User: A leucine in a loop of an archaeal thioredoxin lies against the helices of a minibinder. How do mutations in the binder affect the interface around it?

The thioredoxin target: MIKEFDGDFEVIKRAKHALLWFSSPGCPPCKMIEPFMHELSERYKEVEFWEVDIEKYPRVAQTFEILNVPTLVYLKKGGEVDRQNLVRRKEEVEERLKKLLKV

The 83-residue starting binder: MLPGETPAEAAERIMRRLRREGTLGDDDFRLLGRIIKDNPEDDRLMDLVERIIIEYAAKNNDPSFIKSFRALRAESRRLARRQ

Computed backbone of the complex, before any changes:
Amino acid sequence: MIKEFDGDFEVIKRAKHALLWFSSPGCPPCKMIEPFMHELSERYKEVEFWEVDIEKYPRVAQTFEILNVPTLVYLKKGGEVDRQNLVRRKEEVEERLKKLLKV
Amino acid sequence: MLPGETPAEAAERIMRRLRREGTLGDDDFRLLGRIIKDNPEDDRLMDLVERIIIEYAAKNNDPSFIKSFRALRAESRRLARRQ
């Protein structure tokens, strides 16, 4: 399940593993990846999936230095360990999810 | 940024890579985002960054970055003026 970011970053910082999906309304590439993002969120339940609307939360996007959408940021205990700026395929995301879950 | 490298030098290096390779990597986008965040009122630098983004958008048929650049710059300017 993908949770919609609501302004409370403390919940995300406490997660052992999280994926932040930066998106915006009217973003065709965001719509194209949406089906497999939902699929992966149900298969990788150990990872908290959060969608962050950069138009609604520009301060958060600025903090993470987000230049484009979709951008995926991978967190361990609130610390960024990886990111992807040009996501097109499910396999690219799944590879990073498996890497995120390795010790 | 490389040690001792200015934001302008970093942006120029990124432009050279884009022109040589036709695309940019995740580290390049992260660095451009940081340059915008830290230097939103430097008009000459922001013009260079915008040129990189326009050229990338043309080469990769992805114009969404132009809107994102403008949004990130505007927010960064707003925050810088809060003091």

Expert: All structures and binding outcomes here are computed predictions, not assay results. That leucine is target L67, and it meets binder L32, I53 and L72. Binder helix 2 faces target E65, E80, R83, N85 and L86, while helix 4 runs past target P58, R59 and Q62.

User: Take D26P/L79Y/R82E. Binder D26 hydrogen-bonds to target N85 and pairs with R96, L79 rests on target R59 and Q62, and R82 sits near that same R59. Does binding survive intact?

Expert: Yes, and it is predicted to improve, so this mutant becomes the best design so far. Binder E82 and E75 both gain salt bridges to target R59, and Y79 lies against it. P26 only grazes target N85. Turning repulsion into attraction probably outweighs the lost bonds, though no mutation is tested alone.

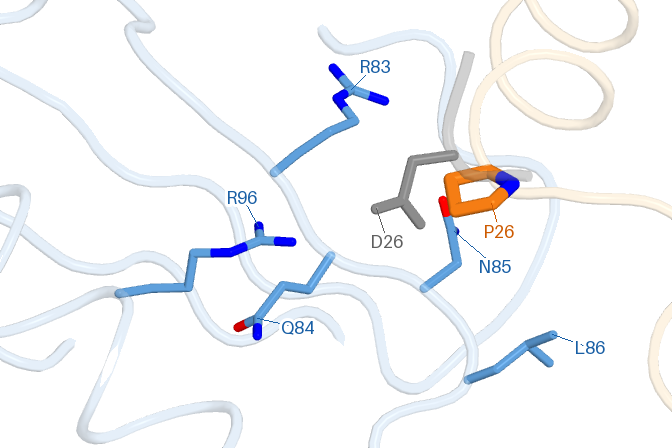
D26P beside target R83, Q84, N85, L86 and R96, with the old side chain gray, the new one orange and target residues blue. Dashes in these pictures mark polar contacts in a single prediction; the text goes by what most predictions agree on, which may be fewer bonds.

User: Binder R30 forms salt bridges with target E65 and E80, K67 with target E55, and E75 with target R59. Is R30H/K67M/E75L expected to enhance or reduce affinity?

Expert: It is expected to reduce it sharply, and the mutant is set aside. No reliable bound arrangement emerges, so its contacts are unknown. Stripping away charges that complement the target is a plausible cause.

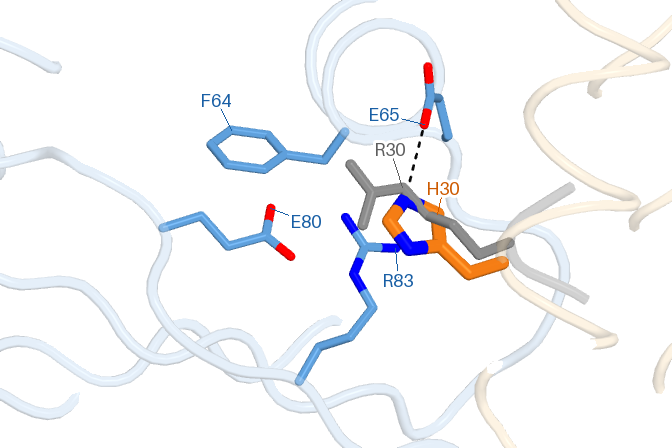
R30H with target F64, E65, E80 and R83.

User: Binder I53 touches target L67, and E82 pairs with target R59. Say what I53V/E82Y does to the interaction.

Expert: It loosens the predicted interaction relative to the best design so far. Neither new residue keeps a steady contact, although binder I36 now meets target L67. Valine probably falls short of the leucine, and tyrosine lacks the charge to pair with arginine.

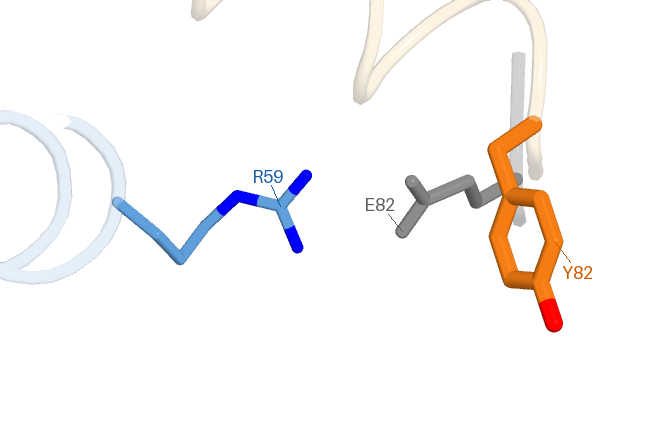
E82Y with target R59.

User: Binder P26 grazes target N85, R30 pairs with target E65 and E80, and K37 bonds to target E65 and the T63 backbone. Does P26N/R30Y/K37L hold on more tightly?

Expert: Seemingly not; its modelled grip loosens greatly, leaving no trustworthy picture of the complex. Losing positive charges opposite the target's glutamates may be responsible.

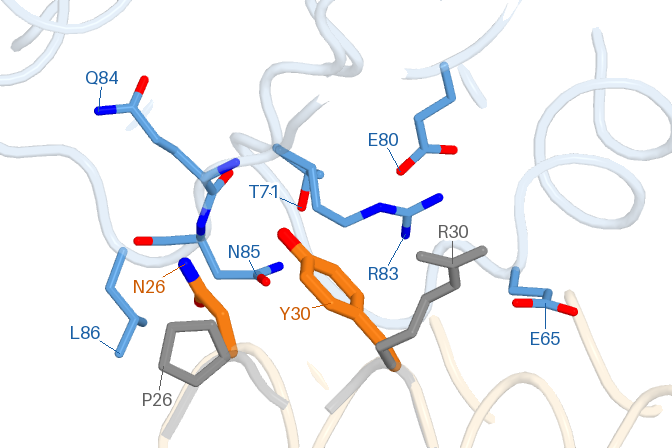
R30Y and P26N, laid onto the earlier design's pose, with target E65, T71, E80, R83, Q84, N85 and L86.

User: Binder F65 lies against target L67 and N68, while E82 pairs with target R59. Does binding survive F65H/E82D intact?

Expert: No, it is predicted to weaken. H65 hydrogen-bonds to target N68 but leaves L67, and D82 has no steady partner. Binder I36 picks up target L67, while F29 loses target N85. Histidine may be too polar for the leucine, and aspartate, despite keeping the charge, seems too short for the salt bridge.

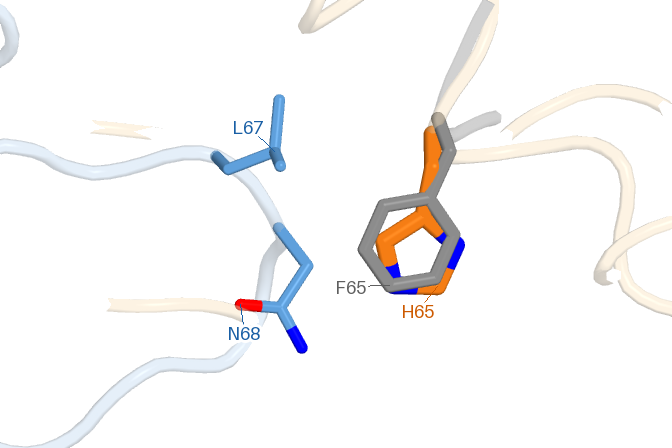
F65H with target L67 and N68.

User: Binder P26 brushes target N85, and Y79 leans on target R59. Should P26L/Y79W enhance or reduce affinity?

Expert: A large reduction is expected. The binder cannot be placed with confidence, so contacts offer no explanation. Both side chains grow, and either might crowd the interface.

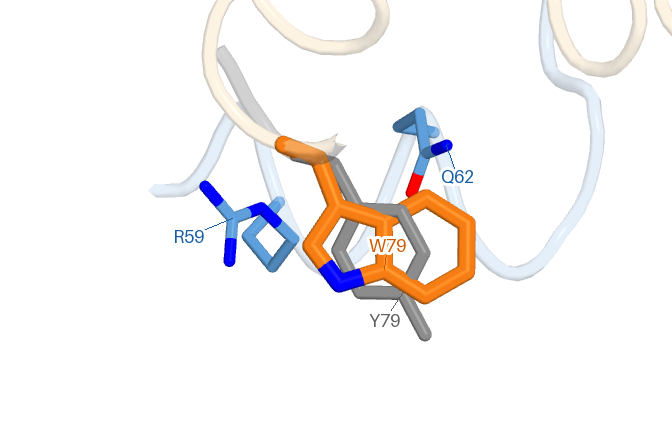
Y79W, superimposed on the earlier design's pose, with target R59 and Q62.

User: Binder G33 skims target E65 and L67, F65 meets target L67 and N68, and E75 lies along target P58, R59 and Q62. Say what G33Y/F65V/E75F does to the interaction.

Expert: It loosens the computed interaction drastically, and no dependable complex results. Glycine may let helix 2 approach the target loop more closely than a ring would allow, though losing the E75 salt bridge or shrinking F65 could also matter.

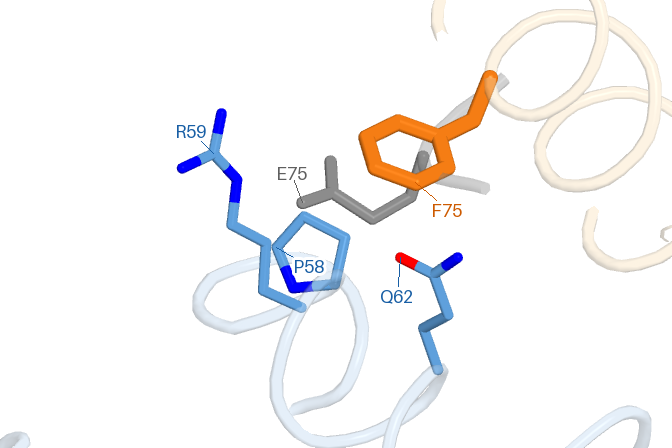
E75F with target P58, R59 and Q62.

User: Binder F29 rests on target N85 and L86, and R30 bridges target E65 and E80. Does F29Y/R30H grip more tightly?

Expert: Seemingly not; its predicted hold is far looser, with no well-defined binding position. Histidine is shorter than arginine and mostly neutral, so it probably cannot keep those bridges. Tyrosine's hydroxyl may add a cost of its own.

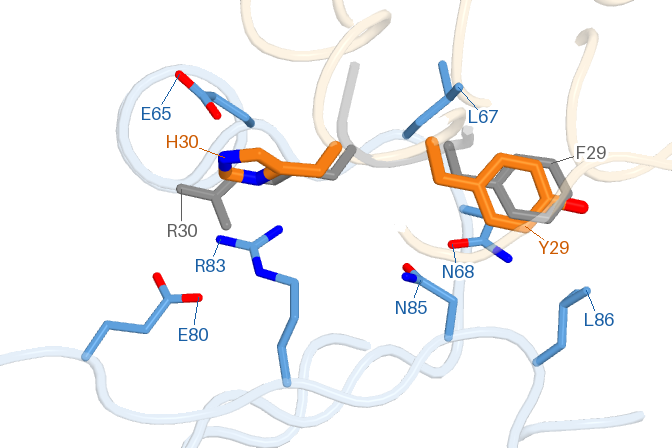
F29Y and R30H with target E65, L67, N68, E80, R83, N85 and L86.

User: Binder F65 contacts target L67 and N68, and Y79 contacts target R59. Does binding come through F65L/Y79V intact?

Expert: Yes, and the prediction improves greatly, making this the best design so far. L65 keeps both partners, and V79 reaches target Q62 as well as R59. Binder F29 shifts from target N85 to L67 and N68, P26 settles against target N85, and S68 loses its hydrogen bond to the target L67 backbone. The smaller nonpolar side chains may let the helices seat better, but their contributions cannot be separated.

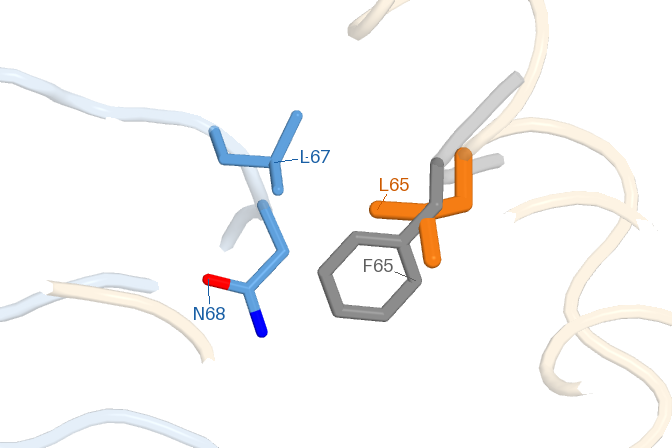
F65L with target L67 and N68.

User: Binder F29 now meets target L67, N68 and L86, while G33 and F69 just brush target L67. Is F29I/G33F/F69M likely to raise or lower affinity?

Expert: It is expected to lower it steeply, with no convincing fit to the target. An aromatic replacement for G33 again accompanies a large loss, which suggests crowding, although the other mutations cloud that reading.

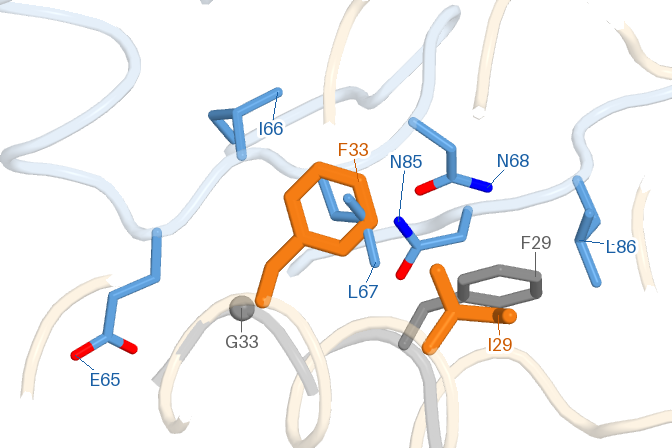
F29I and G33F, overlaid on the earlier design's pose, with target E65, I66, L67, N68, N85 and L86.

User: Binder P26 sits against target N85, and F29 covers target L67, N68 and L86. Say what P26S/F29Q does to the interaction.

Expert: It loosens the modelled interaction. S26 hydrogen-bonds to target N85, but Q29 touches only that asparagine, and binder I36 leaves target L67. The new polar bonds apparently cannot replace a ring covering the target's leucines.

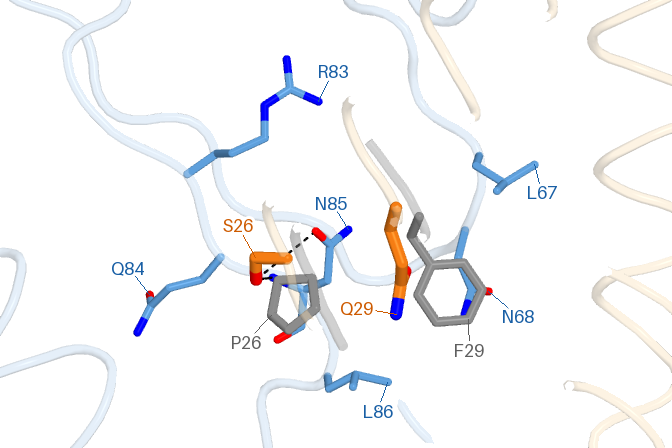
F29Q and P26S with target L67, N68, R83, Q84, N85 and L86.

User: Binder R30 pairs with target E65 and E80, and binder R34 also pairs with E65. Does R30K/R34N hold the target more tightly?

Expert: Seemingly not; its computed grip is much looser. K30 keeps target E65 but loses E80, while staying near the target's positive R83. N34 makes a hydrogen bond to target E65 in place of the salt bridge. Arginine's long reach and broad charged tip probably suit these glutamates better.

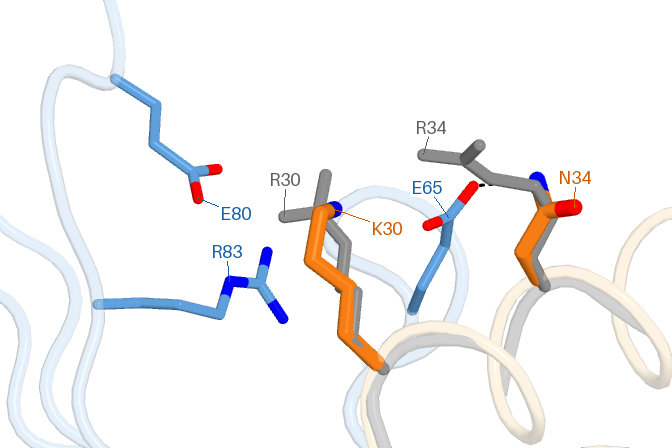
R30K and R34N with target E65, E80 and R83.

User: Binder R34 has a salt bridge to target E65, and E75 has one to target R59. Does binding survive R34K/E75Y intact?

Expert: No, it is predicted to weaken severely. Both new residues touch the old partners, but neither forms a salt bridge. Binder F29 also loses target L67 and L86, and K37 loses its bond to target T63. The missing charge pairs may help position the rest of the interface.

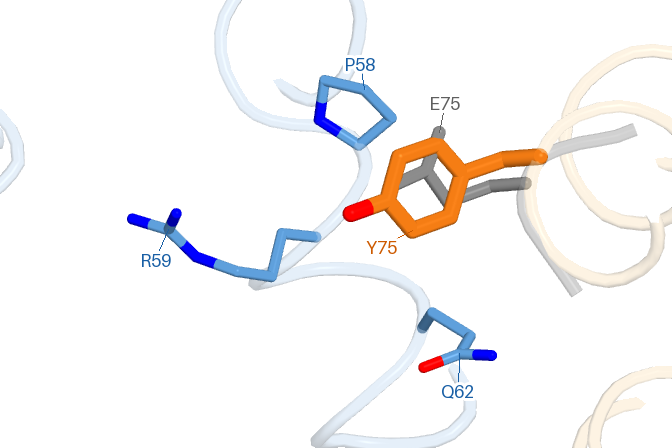
E75Y with target P58, R59 and Q62.

User: Binder F29 covers target L67, N68 and L86, V79 meets target R59 and Q62, and E82 pairs with target R59. Is F29E/V79L/E82A expected to enhance or reduce affinity?

Expert: It is expected to reduce it. E29 hydrogen-bonds to target N68 and N85 but leaves the leucines, L79 keeps only target R59, and A82 has no lasting contact. Binder L24 and P26 gain contacts along target R83 to N85, while binder I36 and L72 come off target L67. Lost nonpolar cover and the missing salt bridge probably outweigh the gains.

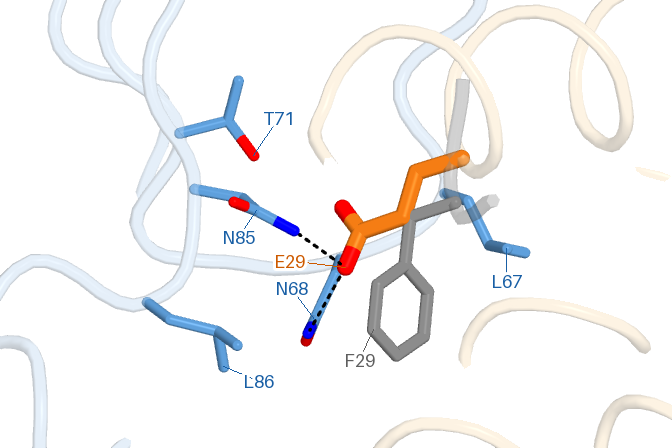
F29E with target L67, N68, T71, N85 and L86.

User: Binder P26 rests on target N85, and A71 has no steady partner. Say what P26D/A71L does to the interaction.

Expert: It tightens the predicted interaction, and this mutant becomes the best design so far. D26, the starting residue again, hydrogen-bonds to the backbone of target N85 and L86. L71 reaches target I54, E55 and P58, and binder F29 regains target N85. Leucine plausibly fills space that alanine leaves empty while aspartate secures the loop, and either could drive the gain.

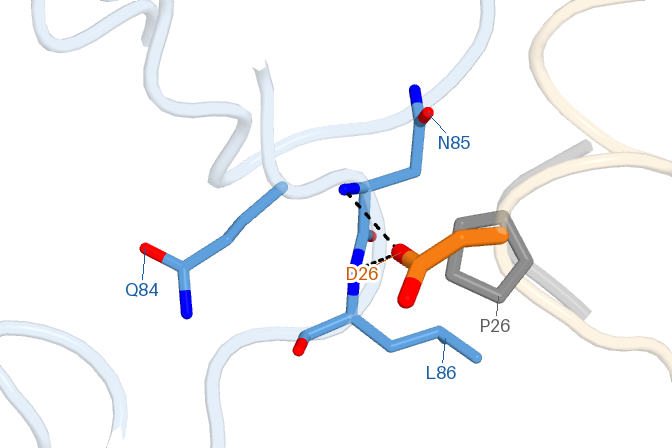
P26D with target Q84, N85 and L86.

User: Binder D26 bonds to target N85 and L86, D38 has no stable contact, and S68 skims target I54, L67 and V69. Does D26S/D38E/S68A hold on more tightly?

Expert: Seemingly not; its modelled grip loosens. S26 keeps target N85 but loses L86, E38 still lacks a partner, and A68 only grazes target I54 and L67. The lost backbone bond is the most visible candidate, though the other mutations may contribute.

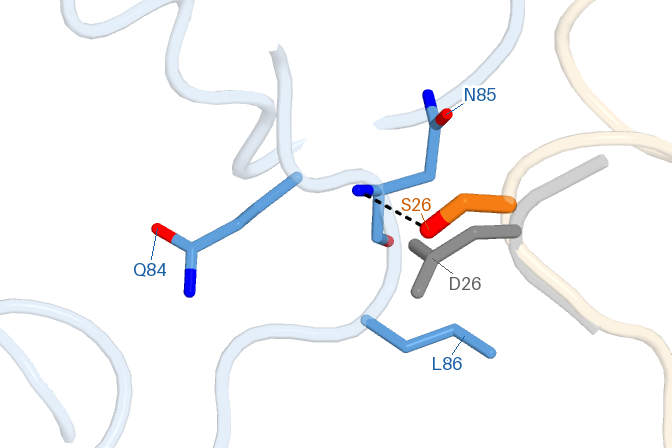
D26S with target Q84, N85 and L86.

User: Binder L65 touches target L67 and N68, and E75 lies on target P58 and Q62 while pairing with R59. Does binding survive L65V/E75S intact?

Expert: No, it is predicted to weaken. V65 retains only target N68. S75 hydrogen-bonds to the target P58 backbone but loses R59, and binder S76 loses its bond to target Q62. Valine seems too short for the leucine, and serine cannot supply the charge.

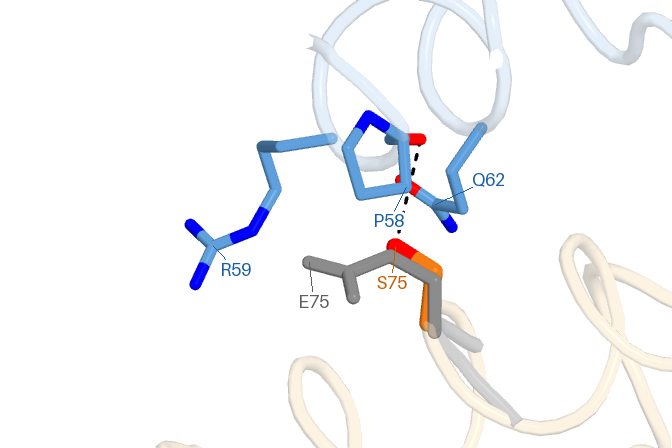
E75S with target P58, R59 and Q62.

User: Which design ranks highest, and what does this target want from a binder?

Expert: The overall best carries F65L/A71L/L79V/R82E relative to the start. It is predicted to bind far better, and its interface is modelled with confidence.

Its sequence: MLPGETPAEAAERIMRRLRREGTLGDDDFRLLGRIIKDNPEDDRLMDLVERIIIEYAAKNNDPSLIKSFRLLRAESRRVAREQ

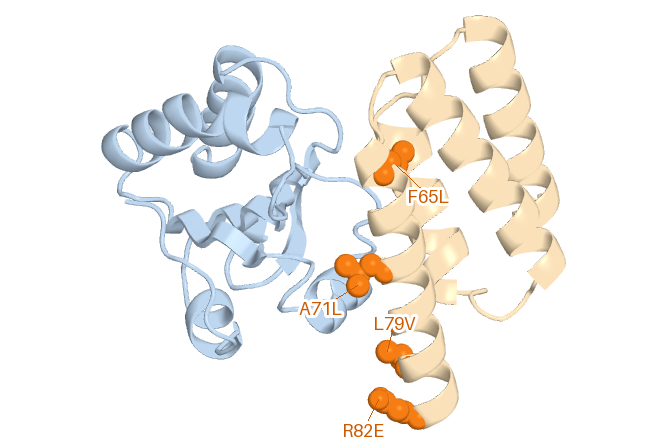
The whole final complex, with the target pale blue, the binder pale orange and side chains that differ from the start as orange spheres.

The predictions favor nonpolar cover for target L67, supplied by binder F29, L32, I36, I53, L65 and L72. They also favor binder L71 against target I54 and P58, a compact V79 against target R59 and Q62, and D26 bonding to the backbone of target N85 and L86.

Around that core, they favor opposite charges with enough reach: binder R30 for target E80, R34 and K37 beside target E65, K67 for target E55, and E75 and E82 for target R59.

They disfavor polar replacements for binder F29, rings at binder positions 33 and 75, valine at 53 or 65, and shortening or neutralizing the charged side chains. Since every mutant combines mutations, each preference at a single position remains an inference.